User: The target is a bacterial four helix bundle protein, and the starting design is an 81-residue minibinder.

Target: MAFDFEKLIVWRKTAELSEKVNEIVITFPANELYIVVSQFNRAADSISLNIVEGSTGQYAEFKKSLGYAFRSDMETVGCLHLALRRKYISDIGFEDLYKKCEEFLVMINALRKSLIKL

Starting design: MSDQETLQKLVDDLKKNNPNLTPDQKAFLKRQDEYVKAPDFDLSKVASAADLQILALSNDPEFADDVKFAKKVLDAVKKLQ

Modelled complex:
Amino acid sequence: MAFDFEKLIVWRKTAELSEKVNEIVITFPANELYIVVSQFNRAADSISLNIVEGSTGQYAEFKKSLGYAFRSDMETVGCLHLALRRKYISDIGFEDLYKKCEEFLVMINALRKSLIKL
Amino acid sequence: MSDQETLQKLVDDLKKNNPNLTPDQKAFLKRQDEYVKAPDFDLSKVASAADLQILALSNDPEFADDVKFAKKVLDAVKKLQ
């Protein structure tokens, strides 16, 4: 139904962001491999992972997993700020990924609200 | 003064009073400026962007000024509501 369709769309888009983050972080300085690169990949990957895991569970489990996805999205935004401040990514790359993260917060919150309604 | 004009003045003052912004601080203020100038101006969008900044960055002292800018915007939005 509309709920399942929305989960598929937000999952697909968050997986695409994970791929893009993975492509970008390979250009970061080698001394960041186990610091910023690791943190950024983990945060971005966790958004889609938590959406998928919650979608296989019951209402309460999905609501909890969407909370984890929300936190992962915020961590990804934090990593974007760090990467931009340290000039590891361009202004254009930052804006593209930041806008995606904003969209995910809206989608995740809308899904969470629909689960609270009942 | 309209809500839009009030927030525009605040964003302009933040840029003026902080001439040595980092790239990510410039990005935040640019984004707020875009939302404030939008023909479909939406006060809640300005507030949501400020909330995101606070939530994403509050635990890192390196970003204390970013959080401070966002709190000033959020406080201004609260006074308009």
């Amino acid at each position: 139904m509309a709920f399942d369709f929305e989960k598929l769309i937000v999952w697909r888009k968050t997986a695409e962001l994970s791929e893009k983050v993975n492509e970008i972080v390979i250009t970061f300085p080698a001394n960041e491999l186990y610091i910023v690169v690791s943190q950024f990949n983990r945060a971005a990957d966790s958004i889609s992972l938590n959406i998928v895991e919650g979608s296989t569970g019951q209402y309460a489990e999905f609501k909890k997993s969407l909370g984890y996805a929300f936190r992962s999205d915020m961590e990804t935004v934090g990593c974007l700020h760090l990467a931009l401040r340290r000039k590891y990514i361009s202004d254009i790359g930052f804006e593209d990924l930041y806008k995606k993260c904003e969209e995910f917060l809206v989608m995740i919150n809308a899904l969470r609200k629909s689960l609270i309604k009942l | 003064m309209s809500d839009q004009e009030t927030l525009q003045k605040l964003v302009d003052d933040l840029k003026k009073n902080n001439p040595n912004l980092t790239p990510d601080q410039k990005a935040f203020l640019k984004r707020q400026d875009e939302y404030v100038k939008a023909p479909d101006f939406d006060l809640s969008k300005v507030a949501s962007a400020a909330d995101l900044q606070i939530l994403a960055l509050s635990n890192d002292p390196e970003f204390a000024d970013d959080v401070k800018f966002a709190k000033k915007v959020l406080d201004a939005v609260k006074k308009l509501q």

How does the design sit?

Expert: Binder helix 3 lays Leu52, Leu55 and Ala56 on a hydrophobic patch around target Met74 and Val77, while its Gln53 and Leu57 meet target His81. Binder helix 2 reaches target Leu84, Phe94, Glu95, Tyr98 and Glu102. The binder's acidic Asp24, Glu62 and Asp66 pair with a basic patch formed by target Arg85 and Arg86. All structures and changes in binding here are computed, not measured.

User: What do the binder mutations Leu52Val and Leu55Tyr do in the first trial?

Expert: The pair ranks far better and becomes the incumbent, the design that further mutations build on. In helix 3, the shorter Val52 keeps target Met74 and Leu105 but gives up Val77, Tyr98 and Glu102. Tyr55 rests on target Met74, as leucine did. Aromatic rings pack well against methionine, which may explain the gain, but neither mutation is tested alone.

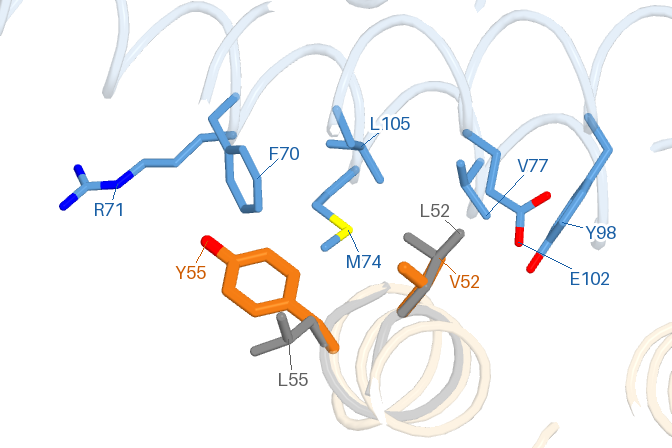
Leu52Val and Leu55Tyr near target Met74, Val77 and Leu105, with old side chains gray, new ones orange and target residues blue. The close-ups each come from a single predicted structure, whose polar contacts are dashed; only those that persist from model to model count as bonds in the text.

User: What about Asp24Ser with Gln53Met?

Expert: The ranking is about level, so the incumbent stays. Ser24 in helix 2 keeps the hydrogen bond to target His81 but loses the packing there and the salt bridge to Arg85. Met53 only grazes target His81, where glutamine made a hydrogen bond. These lost contacts seem dispensable, unless the mutations offset each other.

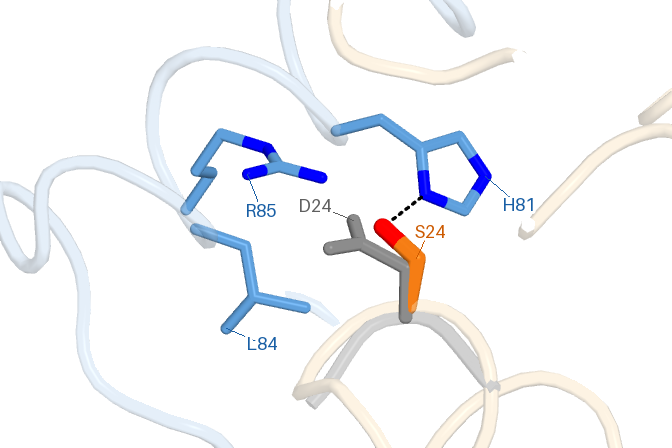
Asp24Ser beside target His81, Leu84 and Arg85.

User: And Pro23Trp with Ala56Ser?

Expert: This is a far poorer predicted binder, with no reliable placement on the target. Pro23 lay against target Leu84, and Ala56 against target Val77. Tryptophan may be too bulky, or serine's hydroxyl may suit a nonpolar contact poorly.

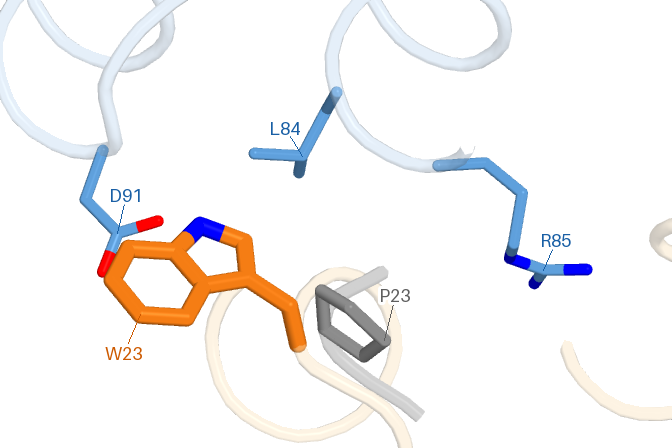
Pro23Trp laid onto the earlier design's pose, near target Leu84, Arg85 and Asp91.

User: How does Asp24Ser fare with Thr22Asp?

Expert: It ranks worse than the incumbent. In the loop before helix 2, Asp22 keeps threonine's packing on target Arg85 and adds a salt bridge, while Ser24 loses its own bridge to that arginine. The charge pair simply moves, so the contacts do not clearly explain the drop.

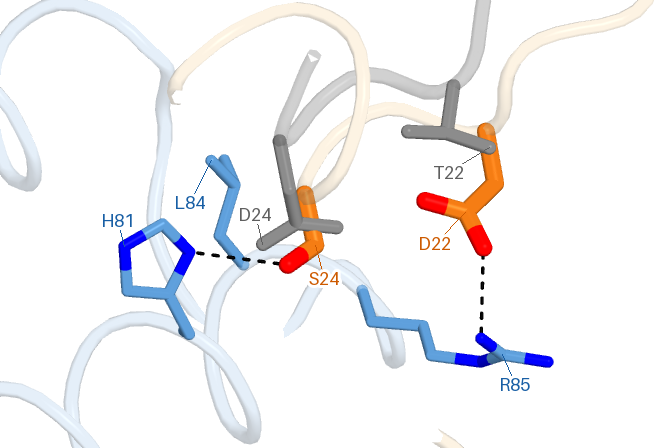
Asp24Ser and Thr22Asp with target His81, Leu84 and Arg85.

User: What comes of Arg31Trp and Asp66Ser?

Expert: The variant is far inferior by the score, and its binding mode is uncertain. Arg31 in helix 2 paired with target Glu95 and leaned on Tyr98, while Asp66 in helix 4 paired with target Arg85. Removing both charges plausibly loosens separate parts of the interface at once.

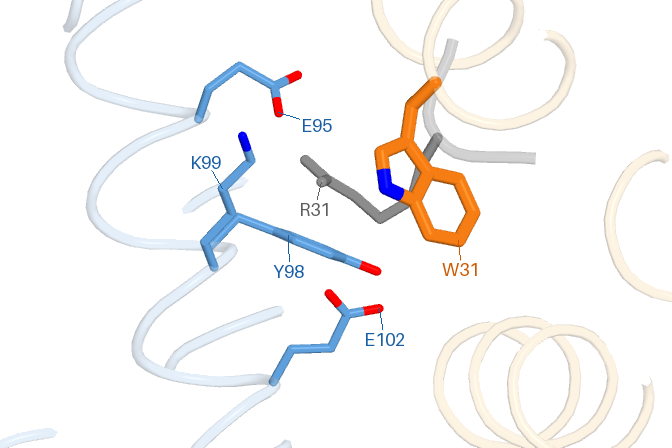
Arg31Trp overlaid on the earlier design's pose, with target Glu95, Tyr98 and Lys99.

User: And Tyr35Phe with Leu57Phe?

Expert: They rank far worse, and no dependable pose emerges. Phe35 lacks the hydroxyl with which tyrosine could hydrogen-bond to target Glu102. Phe57 puts a larger, rigid ring where leucine fitted against target His81. Either could be responsible.

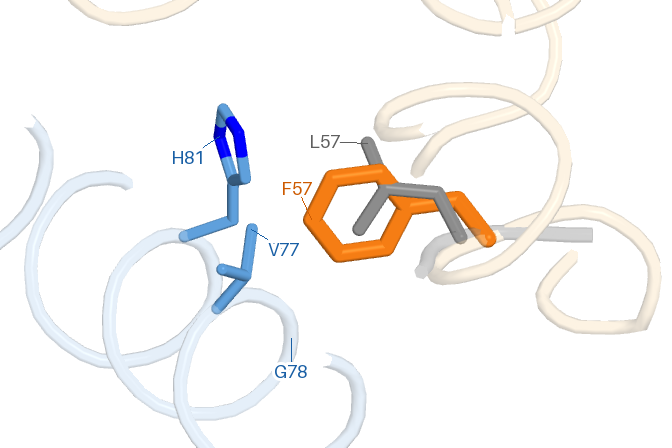
Leu57Phe placed on the earlier design's pose, by target Val77, Gly78 and His81.

User: What happens with Arg31Met and Leu57Arg?

Expert: The result is a much poorer predicted binder whose position is unresolved. Met31 cannot replace arginine's salt bridge to target Glu95. Arg57 brings positive charge to leucine's spot on target His81, near the basic patch, where it may be repelled.

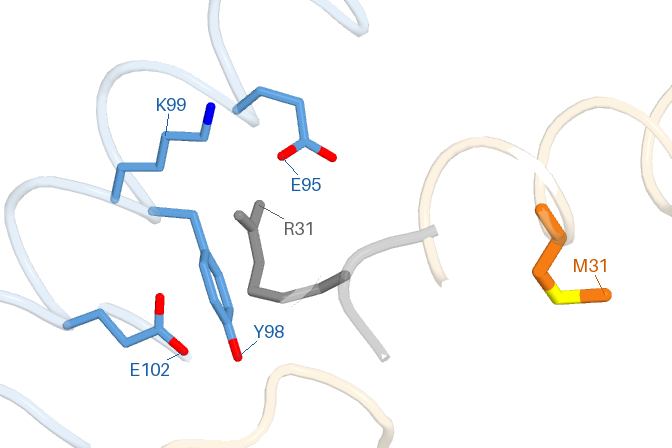
Arg31Met set on the earlier design's pose, near target Glu95, Tyr98 and Glu102.

User: How about Ala49Glu with Glu62Asp?

Expert: That trial ranks far worse, without a trustworthy pose. Ala49 in helix 3 only brushed target Tyr98 and Glu102, so glutamate there may meet a like charge. In the binder's loop, Glu62 formed a backbone hydrogen bond to target Arg85 and a salt bridge to Arg86, which the shorter aspartate might struggle to reach.

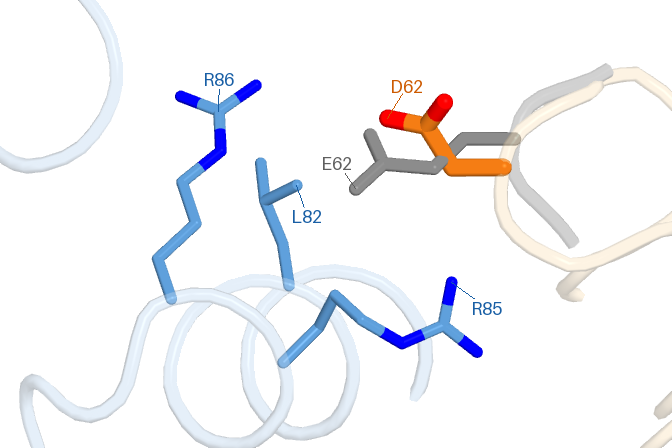
Glu62Asp laid onto the earlier design's pose, with target Leu82, Arg85 and Arg86.

User: What do Val52Ile and Ala56Tyr give?

Expert: By the score they are far inferior, and the binder cannot be placed with confidence. Isoleucine adds just one carbon where Val52 met target Met74 and Leu105, whereas tyrosine adds a whole ring where Ala56 sat against target Val77. Crowding at 56 is the likelier cause, though that is an inference.

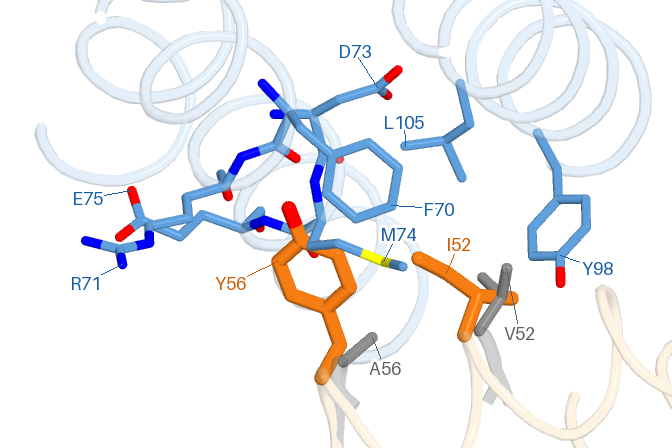
Ala56Tyr and Val52Ile overlaid on the earlier design's pose, near target Met74, Tyr98 and Leu105.

User: And Arg31Tyr with Leu57Met?

Expert: This pair ranks far worse and has no settled pose. Tyr31 removes the charge that paired with target Glu95, and Met57 replaces the branched leucine on target His81 with a more flexible chain. Their effects cannot be separated.

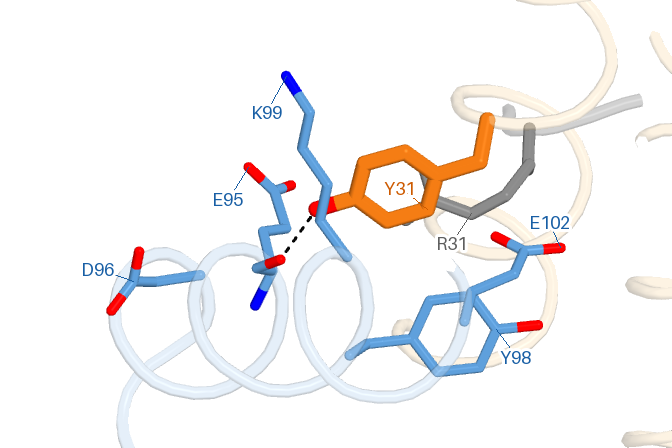
Arg31Tyr with target Glu95, Tyr98 and Lys99.

User: What is the outcome for Pro23Leu and Ala27Tyr?

Expert: They make a far poorer predicted binder. Leu23 keeps proline's contact with target Leu84. Tyr27 still lies on target Phe94, as alanine did, but extends to Glu95, and binder Arg31 loses its salt bridge to that glutamate. The ring may be crowding this stretch of helix 2.

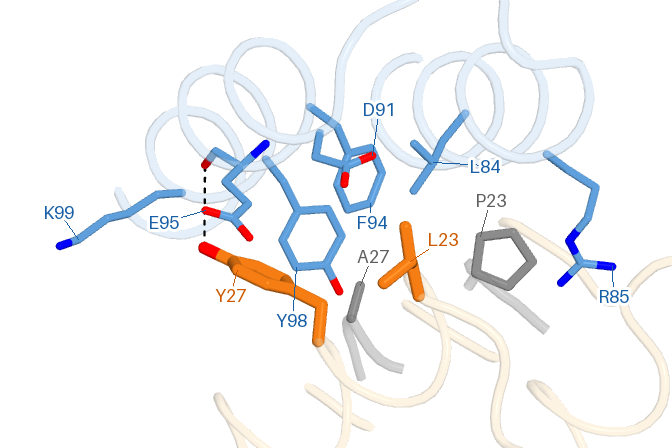
Ala27Tyr and Pro23Leu by target Leu84, Phe94 and Glu95.

User: What about Tyr55Trp and Glu62Pro?

Expert: They rank far worse, leaving the bound arrangement in doubt. Tryptophan may not fit where tyrosine covered target Met74. Pro62 gives up the charge that paired with target Arg86 and constrains a loop backbone that hydrogen-bonded to target Arg85.

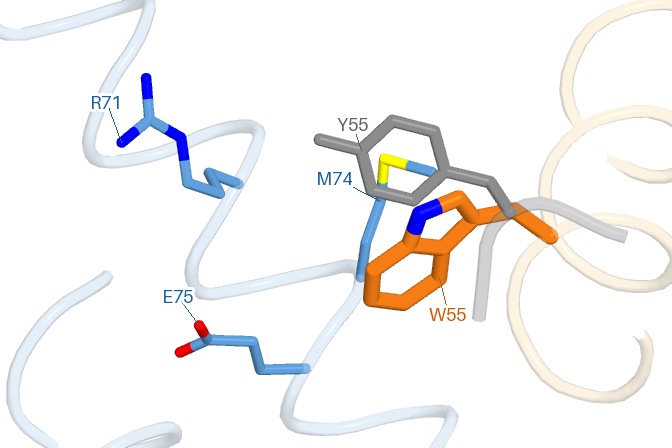
Tyr55Trp near target Arg71, Met74 and Glu75.

User: How do Asp24Ala and Val52Ile do together?

Expert: They are superior by the score, and both join the incumbent. Ile52 keeps target Met74 and Leu105 and also reaches Tyr98. Ala24 hardly meets target His81, giving up aspartate's hydrogen bond there and its salt bridge to target Arg85, against which binder Glu62 now packs. Fuller hydrophobic packing may help, as may alanine's preference for helices. The result also points to Ala56Tyr as the trouble in the earlier Val52Ile trial.

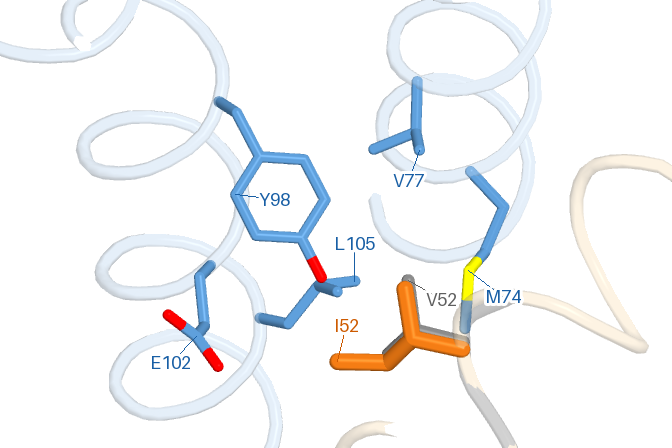
Val52Ile among target Met74, Tyr98 and Leu105.

User: And Pro23Ile with Ile52Val?

Expert: Against the new incumbent, this ranks far worse. Ile23 keeps target Leu84 and adds Asp91, while Val52 trades target Tyr98 for Val77. Helix 2 gains packing elsewhere, but binder Glu62 loses its salt bridge to target Arg86. The added contacts apparently do not make up for the lost ones.

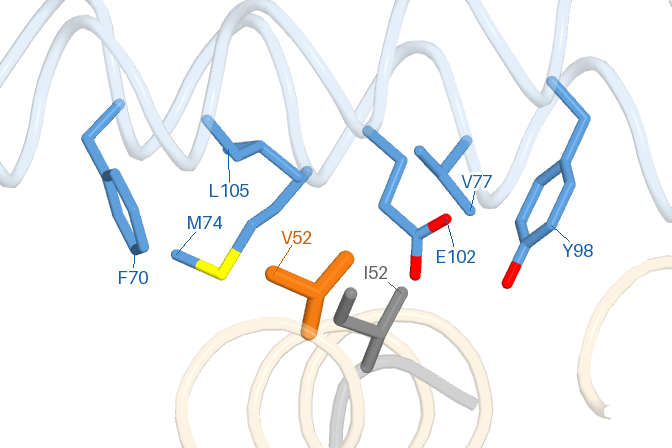
Ile52Val with target Met74, Val77, Tyr98 and Leu105.

User: What follows from Ala27Val and Lys30Arg?

Expert: The design is a far poorer predicted binder. Val27 stays on target Phe94, and Arg30 forms a salt bridge with target Glu95, which lysine scarcely reached. These contacts do not explain the loss, though valine's branched side chain may sit poorly in helix 2.

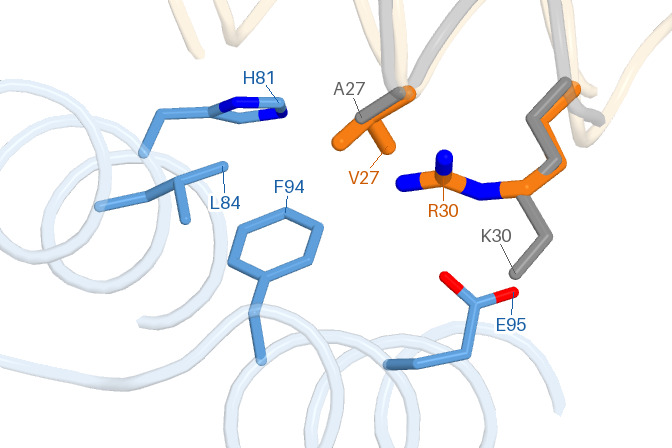
Ala27Val and Lys30Arg near target Phe94 and Glu95.

User: And Tyr35Lys with Asp60Asn?

Expert: The pair ranks better and is carried forward. Lys35 in helix 2 replaces tyrosine's hydrogen bond to target Glu102 with a salt bridge, while binder Glu62 loses its packing on target Arg85. Loop position 60 has no lasting target contact before or after. The new charge pair is a plausible cause, but removing Asp60's charge could also contribute.

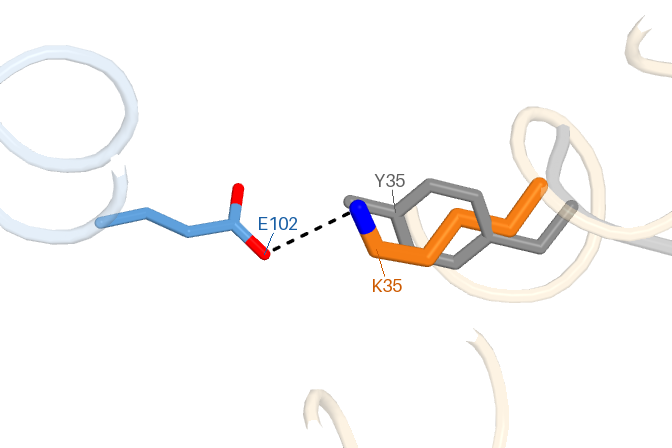
Tyr35Lys beside target Glu102.

User: Which design is best overall?

Expert: The present incumbent, which ranks far better than the start and has a confidently predicted interface. It carries Asp24Ala, Tyr35Lys, Leu52Ile, Leu55Tyr and Asp60Asn.

Final design: MSDQETLQKLVDDLKKNNPNLTPAQKAFLKRQDEKVKAPDFDLSKVASAADIQIYALSNNPEFADDVKFAKKVLDAVKKLQ

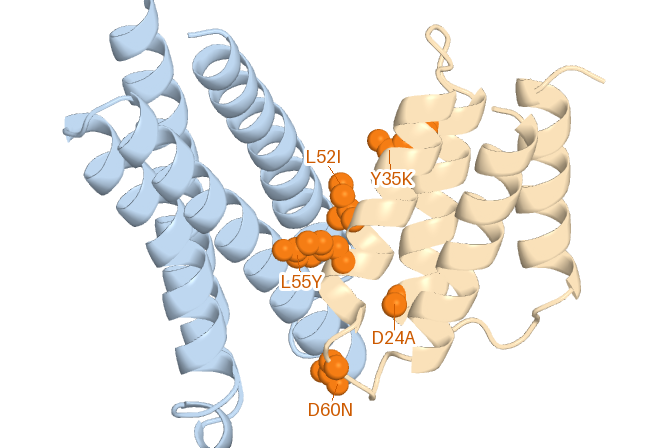
The whole final complex, with the target pale blue, the binder pale orange and side chains that differ from the start as orange spheres.

User: What does this target want from a binder?

Expert: The predictions favor a closely fitted hydrophobic center: binder Ile52 on target Met74, Tyr98 and Leu105, Tyr55 on target Met74, and a small Ala56 on target Val77. Binder Gln53, Leu57 and Phe63 surround target His81, while the compact Pro23 and Ala27 meet target Leu84 and Phe94.

Around that center they favor complementary charges, with binder Glu62 and Asp66 facing the target's Arg85 and Arg86 patch, and binder Lys35 facing target Glu102. Binder Arg31 is retained, though in the final model it packs and hydrogen-bonds with target Tyr98 instead of bridging to Glu95. An acid at binder position 24 appears unnecessary.

They disfavor designs that enlarge binder positions 23, 27 or 56, or replace Arg31, Leu57, Glu62 or Asp66. Because every mutation came with a partner, those cautions are firmer for the pairs than for any single position.